Trial-by-trial swaps on a 74-residue minibinder for a Sagittula SRPBCC family protein

The target is an SRPBCC family protein from an unclassified Sagittula, a bacterium, and the sequence used here may be only one domain of it. Proteins of this family share a fold that wraps around a cavity, often one that holds a small greasy ligand.

Target sequence: MTLTIRKSVMLSASKDTVWDHLTRAELLGKWFNPARADLSEGQPYELYNAANDNTLCWGTVEKLSPKDHMRWSFTVSPLNGTMTTVTWDLETVPGGTQLSLVHSGLPEGAEDFAVVLGFDKGWHEFMGRLHEIDKMGLPTPCHELT

Starting binder: MELDLDLVENENDFPYAYAAEIFKGYSFEELIEIAKENGFSDKMIDTLYFFKDMLSDEDIVEYFSQAYHLHENQ

In silico complex, binder last:
């Protein structure tokens, strides 16, 4: 048995803008962590800490259906080589976009509950940041808020 | 525009309602010492450090409290 974390947030932005914030290297950094390059299907990715250049999480972009769905393999150092799955889904709804996250394949071991709790808190905080930025109008790459 | 942050909990939820009052007023390094004294493994300590930089100060105390509670019930 593995554990699964599910989160969702309602955003006023269009799918196009939300998608850019999941795939563009610098826009991921506005709410989560910047990527070293834009995400593309079949390629490895790394998200990193801009303050010290250390890689925080990494994997492969396993599936990418533009503006609708993306699946990552996903790991961090506390997972000690265990690969998990992060799935993003976008749905057009009245007033904007529903963004849904499913983080599956999480370990159930006695020494792994701290990392699972950390992911639960982390996804909640980061997706909350995305929601707060959306309330001010999510930028495109050429439209920064002042 | 108001959005409702509907956070879907995982199927095997960890407790969210946990008393963090015991741990308020401790620095993070003091919380680490408490964890070590209470048998947290090196792996679990490393995990706490990893998330220290990812979470806000208030969320760190809550996170620690939940991890401590789960550890004590193992």
């Amino acid at each position: 048995m593995t554990l699964t974390i599910r989160k969702s947030v309602m955003l006023s932005a269009s799918k196009d803008t939300v998608w850019d914030h999941l795939t563009r290297a610098e826009l991921l950094g506005k709410w989560f962590n910047p990527a070293r390059a834009d995400l593309s299907e079949g390629q490895p990715y790394e998200l990193y800490n801009a303050a010290n250049d250390n890689t925080l999480c990494w994997g492969t972009v396993e599936k990418l259906s533009p503006k609708d769905h993306m699946r990552w393999s996903f790991t961090v150092s506390p997972l000690n080589g265990t690969m998990t799955t992060v799935t993003w889904d976008l749905e057009t709804v009245p007033g904007g976009t529903q963004l849904s996250l499913v983080h599956s394949g999480l370990p159930e071991g006695a020494e792994d509950f701290a990392v699972v709790l950390g992911f639960d808190k982390g996804w909640h905080e980061f997706m909350g940041r995305l929601h707060e930025i959306d309330k001010m109008g999510l930028p495109t790459p050429c439209h920064e808020l002042t | 525009m108001e959005l409702d942050l509907d956070l879907v909990e995982n199927e095997n939820d960890f407790p969210y309602a946990y008393a963090a009052e015991i741990f308020k007023g401790y620095s993070f390094e003091e919380l680490i010492e408490i964890a070590k004294e209470n048998g947290f493994s090196d792996k679990m300590i490393d995990t706490l450090y990893f998330f220290k930089d990812m979470l806000s100060d208030e969320d760190i105390v809550e996170y620690f409290s939940q991890a401590y509670h789960l550890h004590e019930n193992q």

The site centres on a target helix running from about F113 to R129. Its near end is greasy (F113, A114, V115, L117, G118, F119), while its far end carries charge (K121, E125, R129). Beside it lie a hydrophobic patch made by L56, V76 and P78, a polar loop with N49, N52 and N54, and an acidic pair, E111 and D112. The binder meets all this mainly with two helices, one around residues 43 to 54 and the other around 59 to 71. Every structure and every ranking below came out of a computer; nobody has tested binding at the bench.

Trial 1 was a single swap, F50Q, in the first of those binder helices. It ranked worse, so the working design stayed as it was. F50 had rested against the target's L56, V76 and P78. Q50 kept V76 and P78 and used its side chain to hydrogen-bond the backbone of L56, but the pose moved and binder S41 lost its hydrogen bond to E111. The likely reason is that a polar amide suits this greasy patch less well than a hydrophobic side chain.

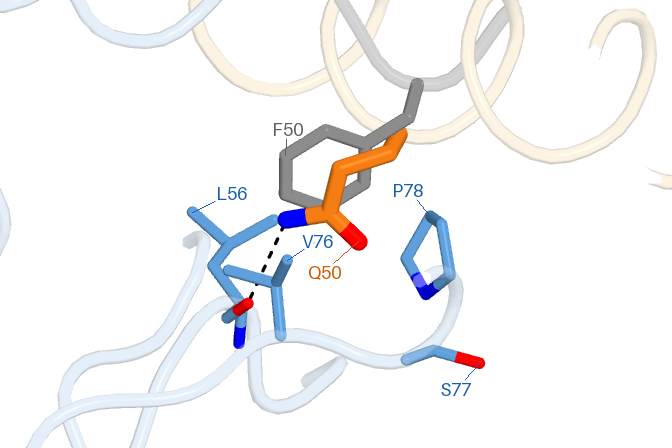
Close-up of F50Q, old side chain gray and new one orange, with target residues L56, V76, S77 and P78 in blue. Throughout, dashed lines are the polar contacts of just the one model drawn; the discussion ignores those that don't recur across predictions.

Trial 2 paired L7Y, in the binder's N-terminal loop, with Q66V, in its second contact helix. The pair ranked about level with the working design and was not kept. L7 had no steady contact, and Y7 found the target's H124. Q66 had lain against L117, and V66 did the same. Elsewhere the pose shifted: binder D59 formed a salt bridge with K121, while the backbone of S56 lost its hydrogen bond to E125. Those gains and losses may roughly cancel.

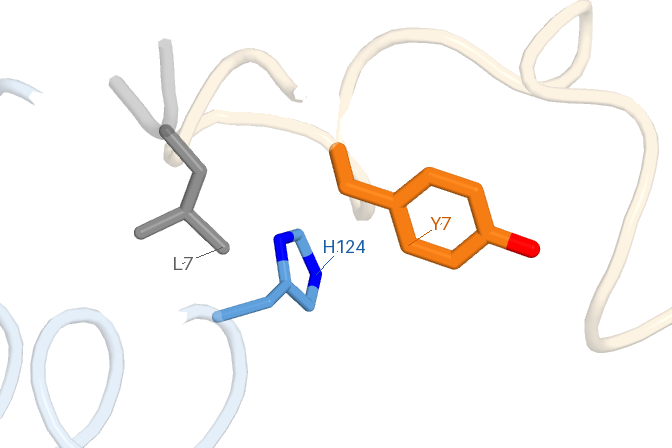
Close-up of L7Y, with the old binder laid onto the new pose and target residue H124 drawn.

Trial 3 made three swaps in the N-terminal stretch, V8M/E11Q/F14L. The outcome was a near tie, and the working design carried on unchanged. None of the three positions had a steady target contact before, and none gained one. The pose shifted a little, but the contacts offer nothing more to explain.

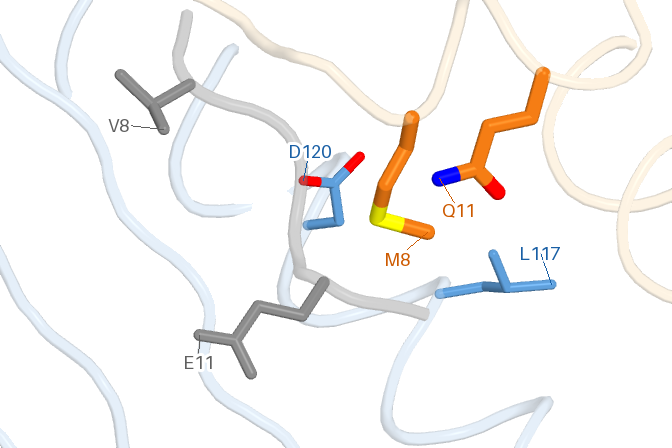
Close-up of V8M and E11Q, with the old binder laid onto the new pose and target residues L117 and D120 drawn.

Trial 4 was A67I alone, on the second contact helix. It made no real difference to the ranking and was not carried forward. A67 had only grazed F113 and L117, whereas the larger I67 sat firmly against F113 and A114. But the pose moved, binder L55 came away from K121, the S56 backbone bond to E125 was lost, and the acidic E62 ended up near the equally acidic E125. The extra greasy contact was probably offset by those changes.

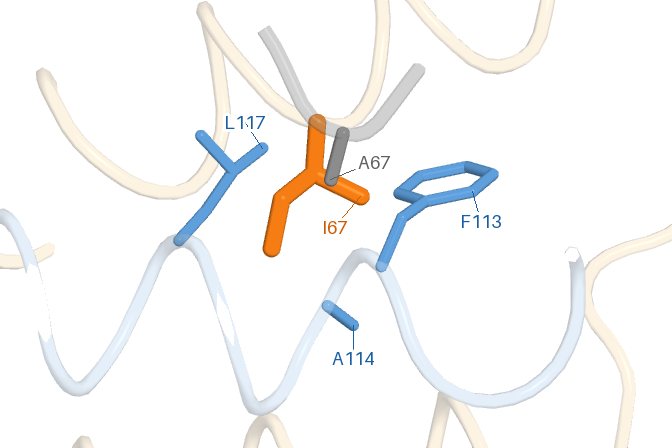
Close-up of A67I beside target residues F113, A114 and L117.

Trial 5 combined D6L, in the N-terminal loop, with F51N, in the first contact helix. It ranked far worse, and the working design was retained. D6 had touched nothing steadily, while F51 had been set against V115, G118 and F119. The model could not settle on a trustworthy placement for the new version, so there are no new contacts to compare. Putting a small polar side chain where an aromatic ring met a greasy surface is a plausible cause, though the two swaps were not tested apart.

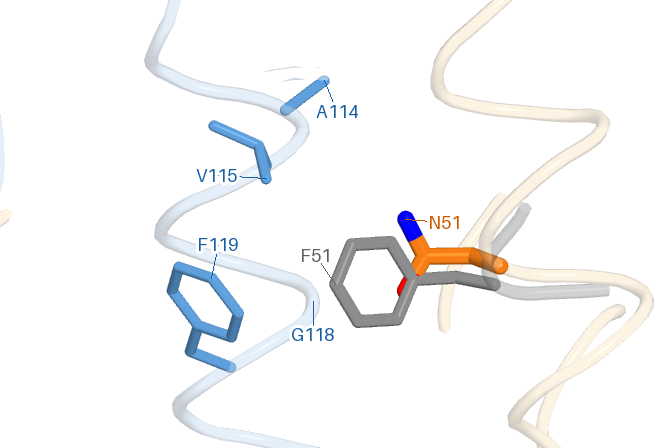
Close-up of F51N beside target residues A114, V115, G118 and F119.

Trial 6 returned to the N-terminal loop with D6E/L7P/F14Y. This set came out about even, so nothing was adopted. All three residues lacked steady target contacts both before and after, and the pose shifted without a clear gain or loss. This region seems to tolerate change because it does little at the interface.

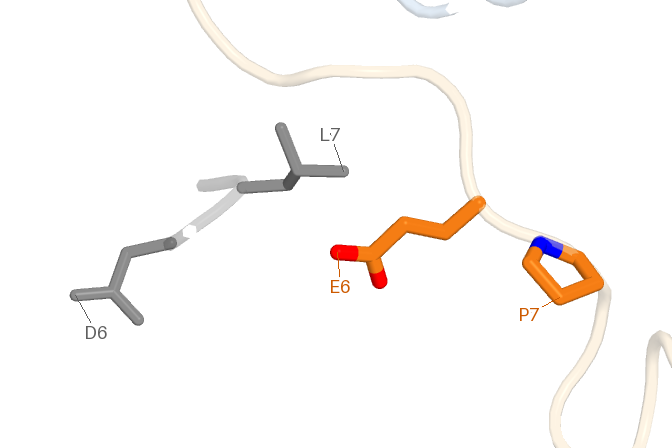
Close-up of D6E and L7P, with the old binder laid onto the new pose and no target residue near enough to be drawn.

Trial 7 joined N12T and F14M, both in the N-terminal loop, with Y63T in the second contact helix. The triple was expected to be a weaker binder, and the working design stood. N12 and F14 made no steady contact in either version. Y63 had lain across A114, L117 and G118 and had hydrogen-bonded the backbone of A114 through its side chain; T63 kept only L117. Binder M44 also lost F113, and the S56 backbone bond to E125 went too. The small threonine probably covers too little of this surface, although the trial can't prove that Y63T was solely to blame.

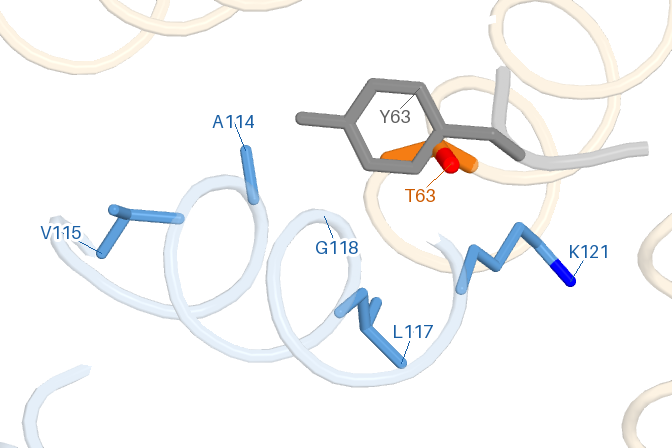
Close-up of Y63T beside target residues A114, V115, L117, G118 and K121.

Trial 8 put L5F and E9I in the N-terminal loop together with F51I in the first contact helix. It ranked far worse and was dropped. F5 only brushed the target's K7, and I9 touched nothing steadily. F51 had covered V115, G118 and F119, but I51 held only G118. Binder T47 also lost P78, though K43 picked up E111. Isoleucine is greasy, so polarity can't be the complaint here; the loss of the wide aromatic ring is the likelier one, with the caveat that three swaps came together.

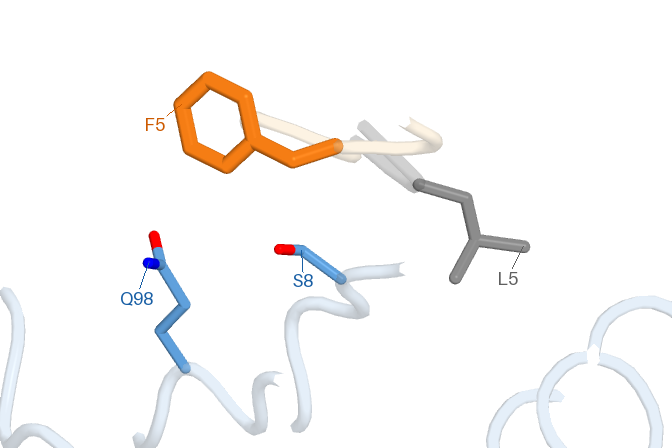
Close-up of L5F, with the old binder laid onto the new pose and target residues S8 and Q98 drawn.

Trial 9 was D59S, a single swap at the start of the second contact helix. It ranked better and became the new working design. D59 had sat close to the target's E125, two negative charges side by side. S59 hydrogen-bonded E125 instead, and neighbouring S56 gained a hydrogen bond to it as well. Removing a repulsion and adding polar partners is a reasonable explanation, and because this swap was made alone, the credit is its own.

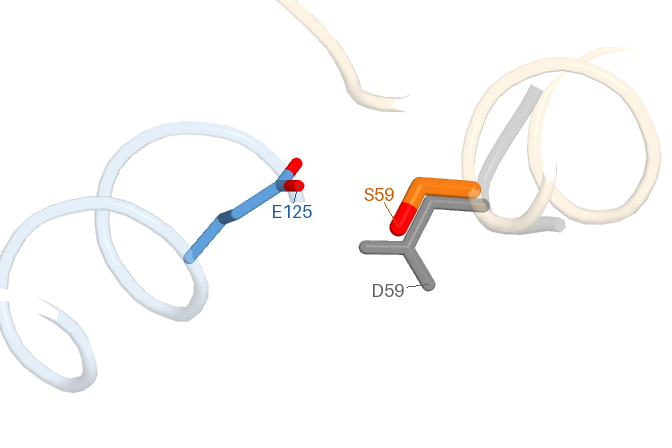
Close-up of D59S beside target residue E125.

Trial 10 tried L5K/L7Q, on the design that now carried S59. It ranked much the same, and S59 went forward without these two. K5 made no steady contact and Q7 only skimmed H124. The pose moved, and S41 lost E111 while M44 and H71 both lost F113. One might have expected those losses to cost something, and the contacts don't show why they didn't.

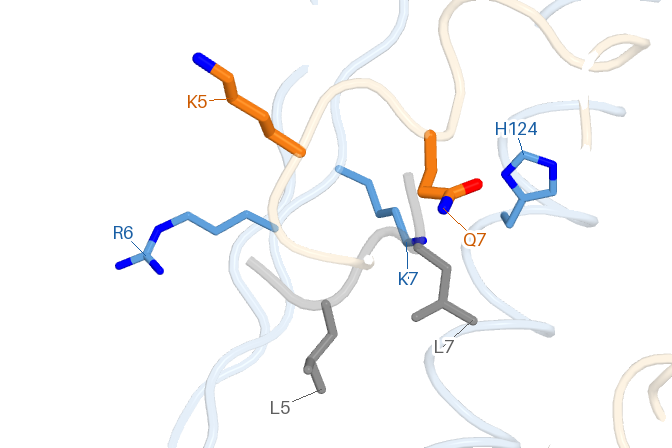
Close-up of L5K and L7Q, with the old binder laid onto the new pose and target residues R6, K7 and H124 drawn.

Trial 11 combined D53E, in the first contact helix, with A67I, the swap already seen alone in trial 4. The pair ranked better and was adopted, so the working design now held E53, S59 and I67. D53 had no steady contact, but E53 hydrogen-bonded N49, N52 and N54 and also rested on L56. I67 replaced a glancing touch with firm contact to F113, A114 and L117. Some contacts were lost: S41 and M44 both let go of E111, and H71 left F113. Glutamate's extra length probably lets the acid reach the asparagines. A67I had been neutral on the earlier design, which points towards D53E, but D53E was never tried by itself.

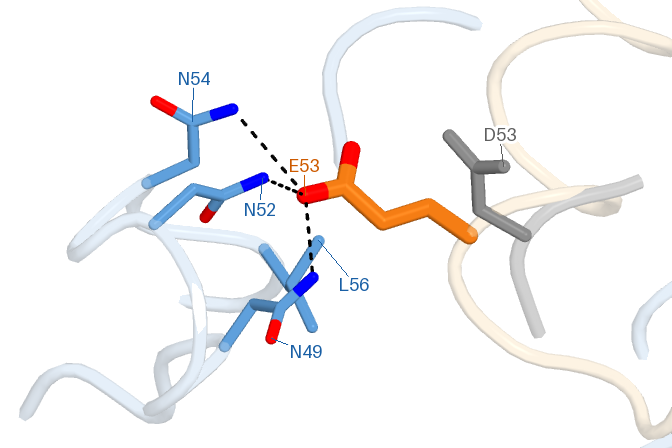
Close-up of D53E beside target residues N49, N52, N54 and L56.

Trial 12 tested M1L/S41T/Q66M, spread over the N-terminus, a loop and the second contact helix. It ranked about equal and was set aside. L1 and T41 made no steady contact, M66 lightly touched L117, and M54 lost L56. With so little changed at the interface, a flat result is unsurprising.

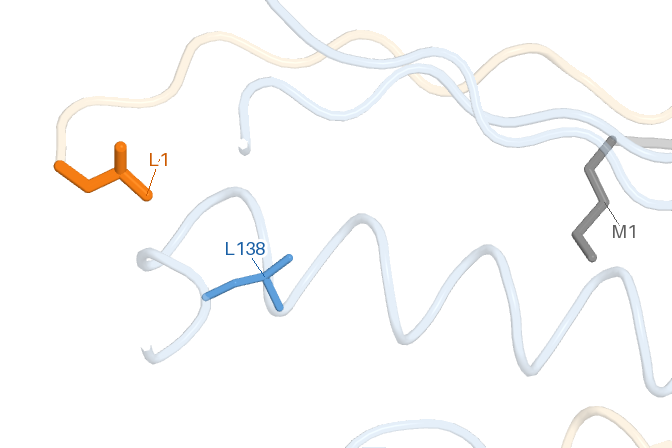
Close-up of M1L, with the old binder laid onto the new pose and target residue L138 drawn.

Trial 13 changed both contact helices at once, with F51V/Y63Q. It ranked far worse, and the working design was left alone. F51 had covered V115, G118 and F119, while V51 merely grazed G118. Q63 kept the side-chain hydrogen bond to the backbone of A114 and the contact with L117, but gave up packing on A114 and G118. F50 shifted onto F119 and lost L56, and I67 lost F113. Losing hydrophobic cover at two central positions is the probable cause, and the trial can't divide the blame.

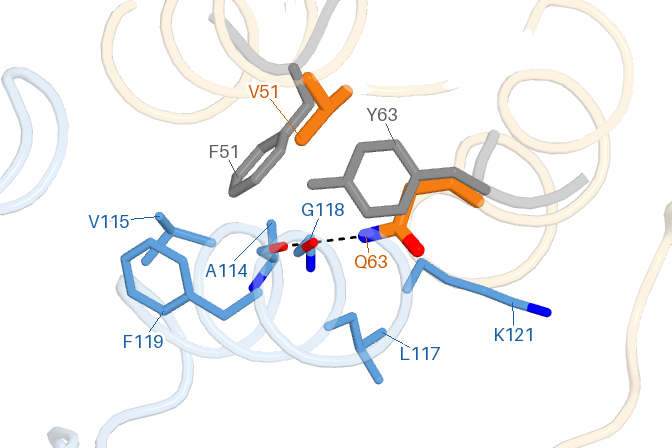
Close-up of Y63Q and F51V beside target residues A114, V115, L117, G118, F119 and K121.

Trial 14 was M1L by itself. The ranking hardly moved, and the swap was not kept. Neither M1 nor L1 made a steady target contact, which fits a position away from the interface.

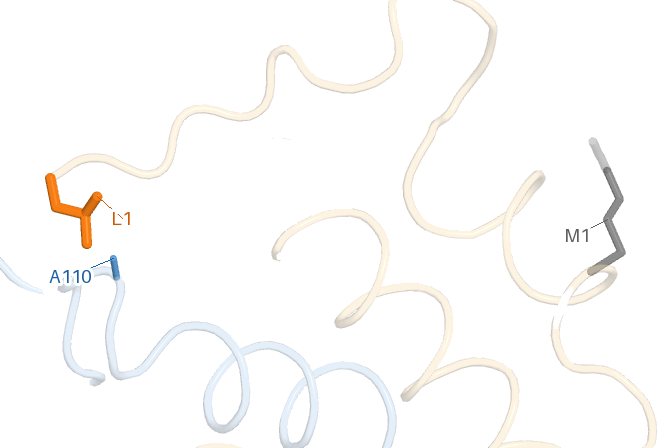
Close-up of M1L, with the old binder laid onto the new pose and target residue A110 drawn.

Trial 15 was L70V, near the end of the second contact helix. It too ranked about the same and was passed over. L70 had leaned on F113, and V70 did likewise. Both side chains are greasy, and the slightly smaller one seems to serve equally well here.

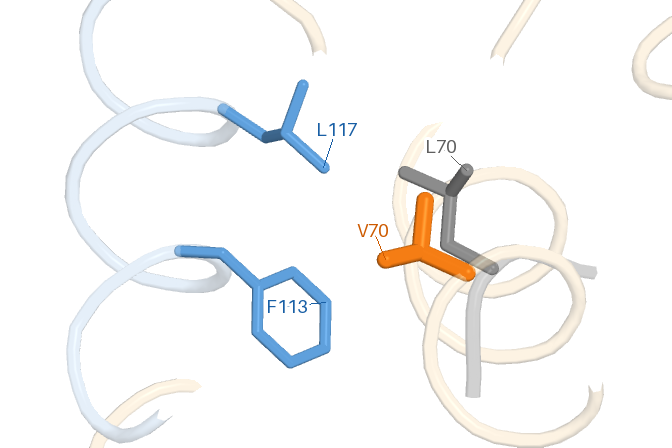
Close-up of L70V beside target residues F113 and L117.

Trial 16 was Q66M alone, one helix turn before L70. It made no meaningful difference, and Q66 remained. M66 gained contact with L117, but Y63 lost its packing on A114, so the two effects may have balanced.

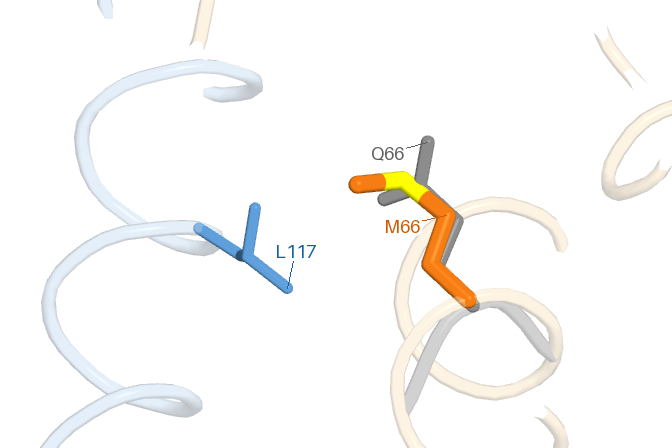
Close-up of Q66M beside target residue L117.

Trial 17 joined M1L at the N-terminus with F50L and Y63L, one in each contact helix. It ranked better and became the working design. L1 again touched nothing steadily. L50 kept all three of F50's partners, L56, V76 and P78. L63 gave up the tyrosine's hydrogen bond and its contact with A114, yet held L117 and G118. Around them, M44 gained A114, D46 gained P78, and the backbone of M54 hydrogen-bonded R129, while F51 lost V115 and I67 lost L117. Leucine probably suits both greasy spots. M1L had done nothing alone, so the gain likely lies with F50L, Y63L or both, and no trial separates them.

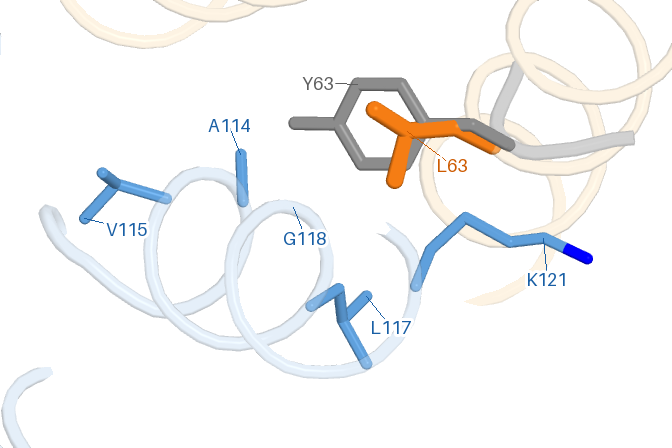
Close-up of Y63L beside target residues A114, V115, L117, G118 and K121.

That was the last trial, and its design is the overall best, carrying M1L, F50L, D53E, D59S, Y63L and A67I. It is expected to be a far stronger binder than the starting design, and the model is confident of its interface.

Final binder: LELDLDLVENENDFPYAYAAEIFKGYSFEELIEIAKENGFSDKMIDTLYLFKEMLSDESIVELFSQIYHLHENQ

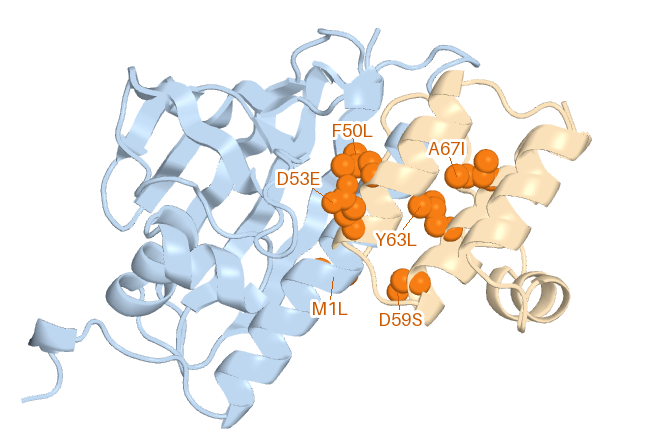
The whole final complex, target pale blue and binder pale orange, with the side chains that differ from the start as orange spheres.

What do the predictions favor against this target? Mostly, greasy side chains over the F113 to F119 stretch. Position 51 looks the most demanding: asparagine, isoleucine and valine all came with far worse rankings, each time alongside other swaps, so keeping phenylalanine is the safer choice. Position 63 appears to want hydrophobic bulk over L117 and G118, since leucine was in a winning set while threonine and glutamine were in losing ones. Position 50, facing L56, V76 and P78, did worse with glutamine alone, and leucine was part of an improvement, so it seems to need a hydrophobic side chain but not necessarily an aromatic one. Positions 66 and 70 are more forgiving, and isoleucine at 67 is acceptable, with its benefit unproven.

Charge needs matching to place. Near E125, avoid an acid at position 59; serine is the best-supported swap of all, having been tested alone. Near N49, N52 and N54, a glutamate at 53 looks useful, though it arrived with A67I. K43 beside D112 and E62 beside K121 form sensible opposite-charge pairs, but neither was ever varied. The N-terminal loop offers little: its swaps changed nothing noticeable unless they travelled with changes at 51 or 63.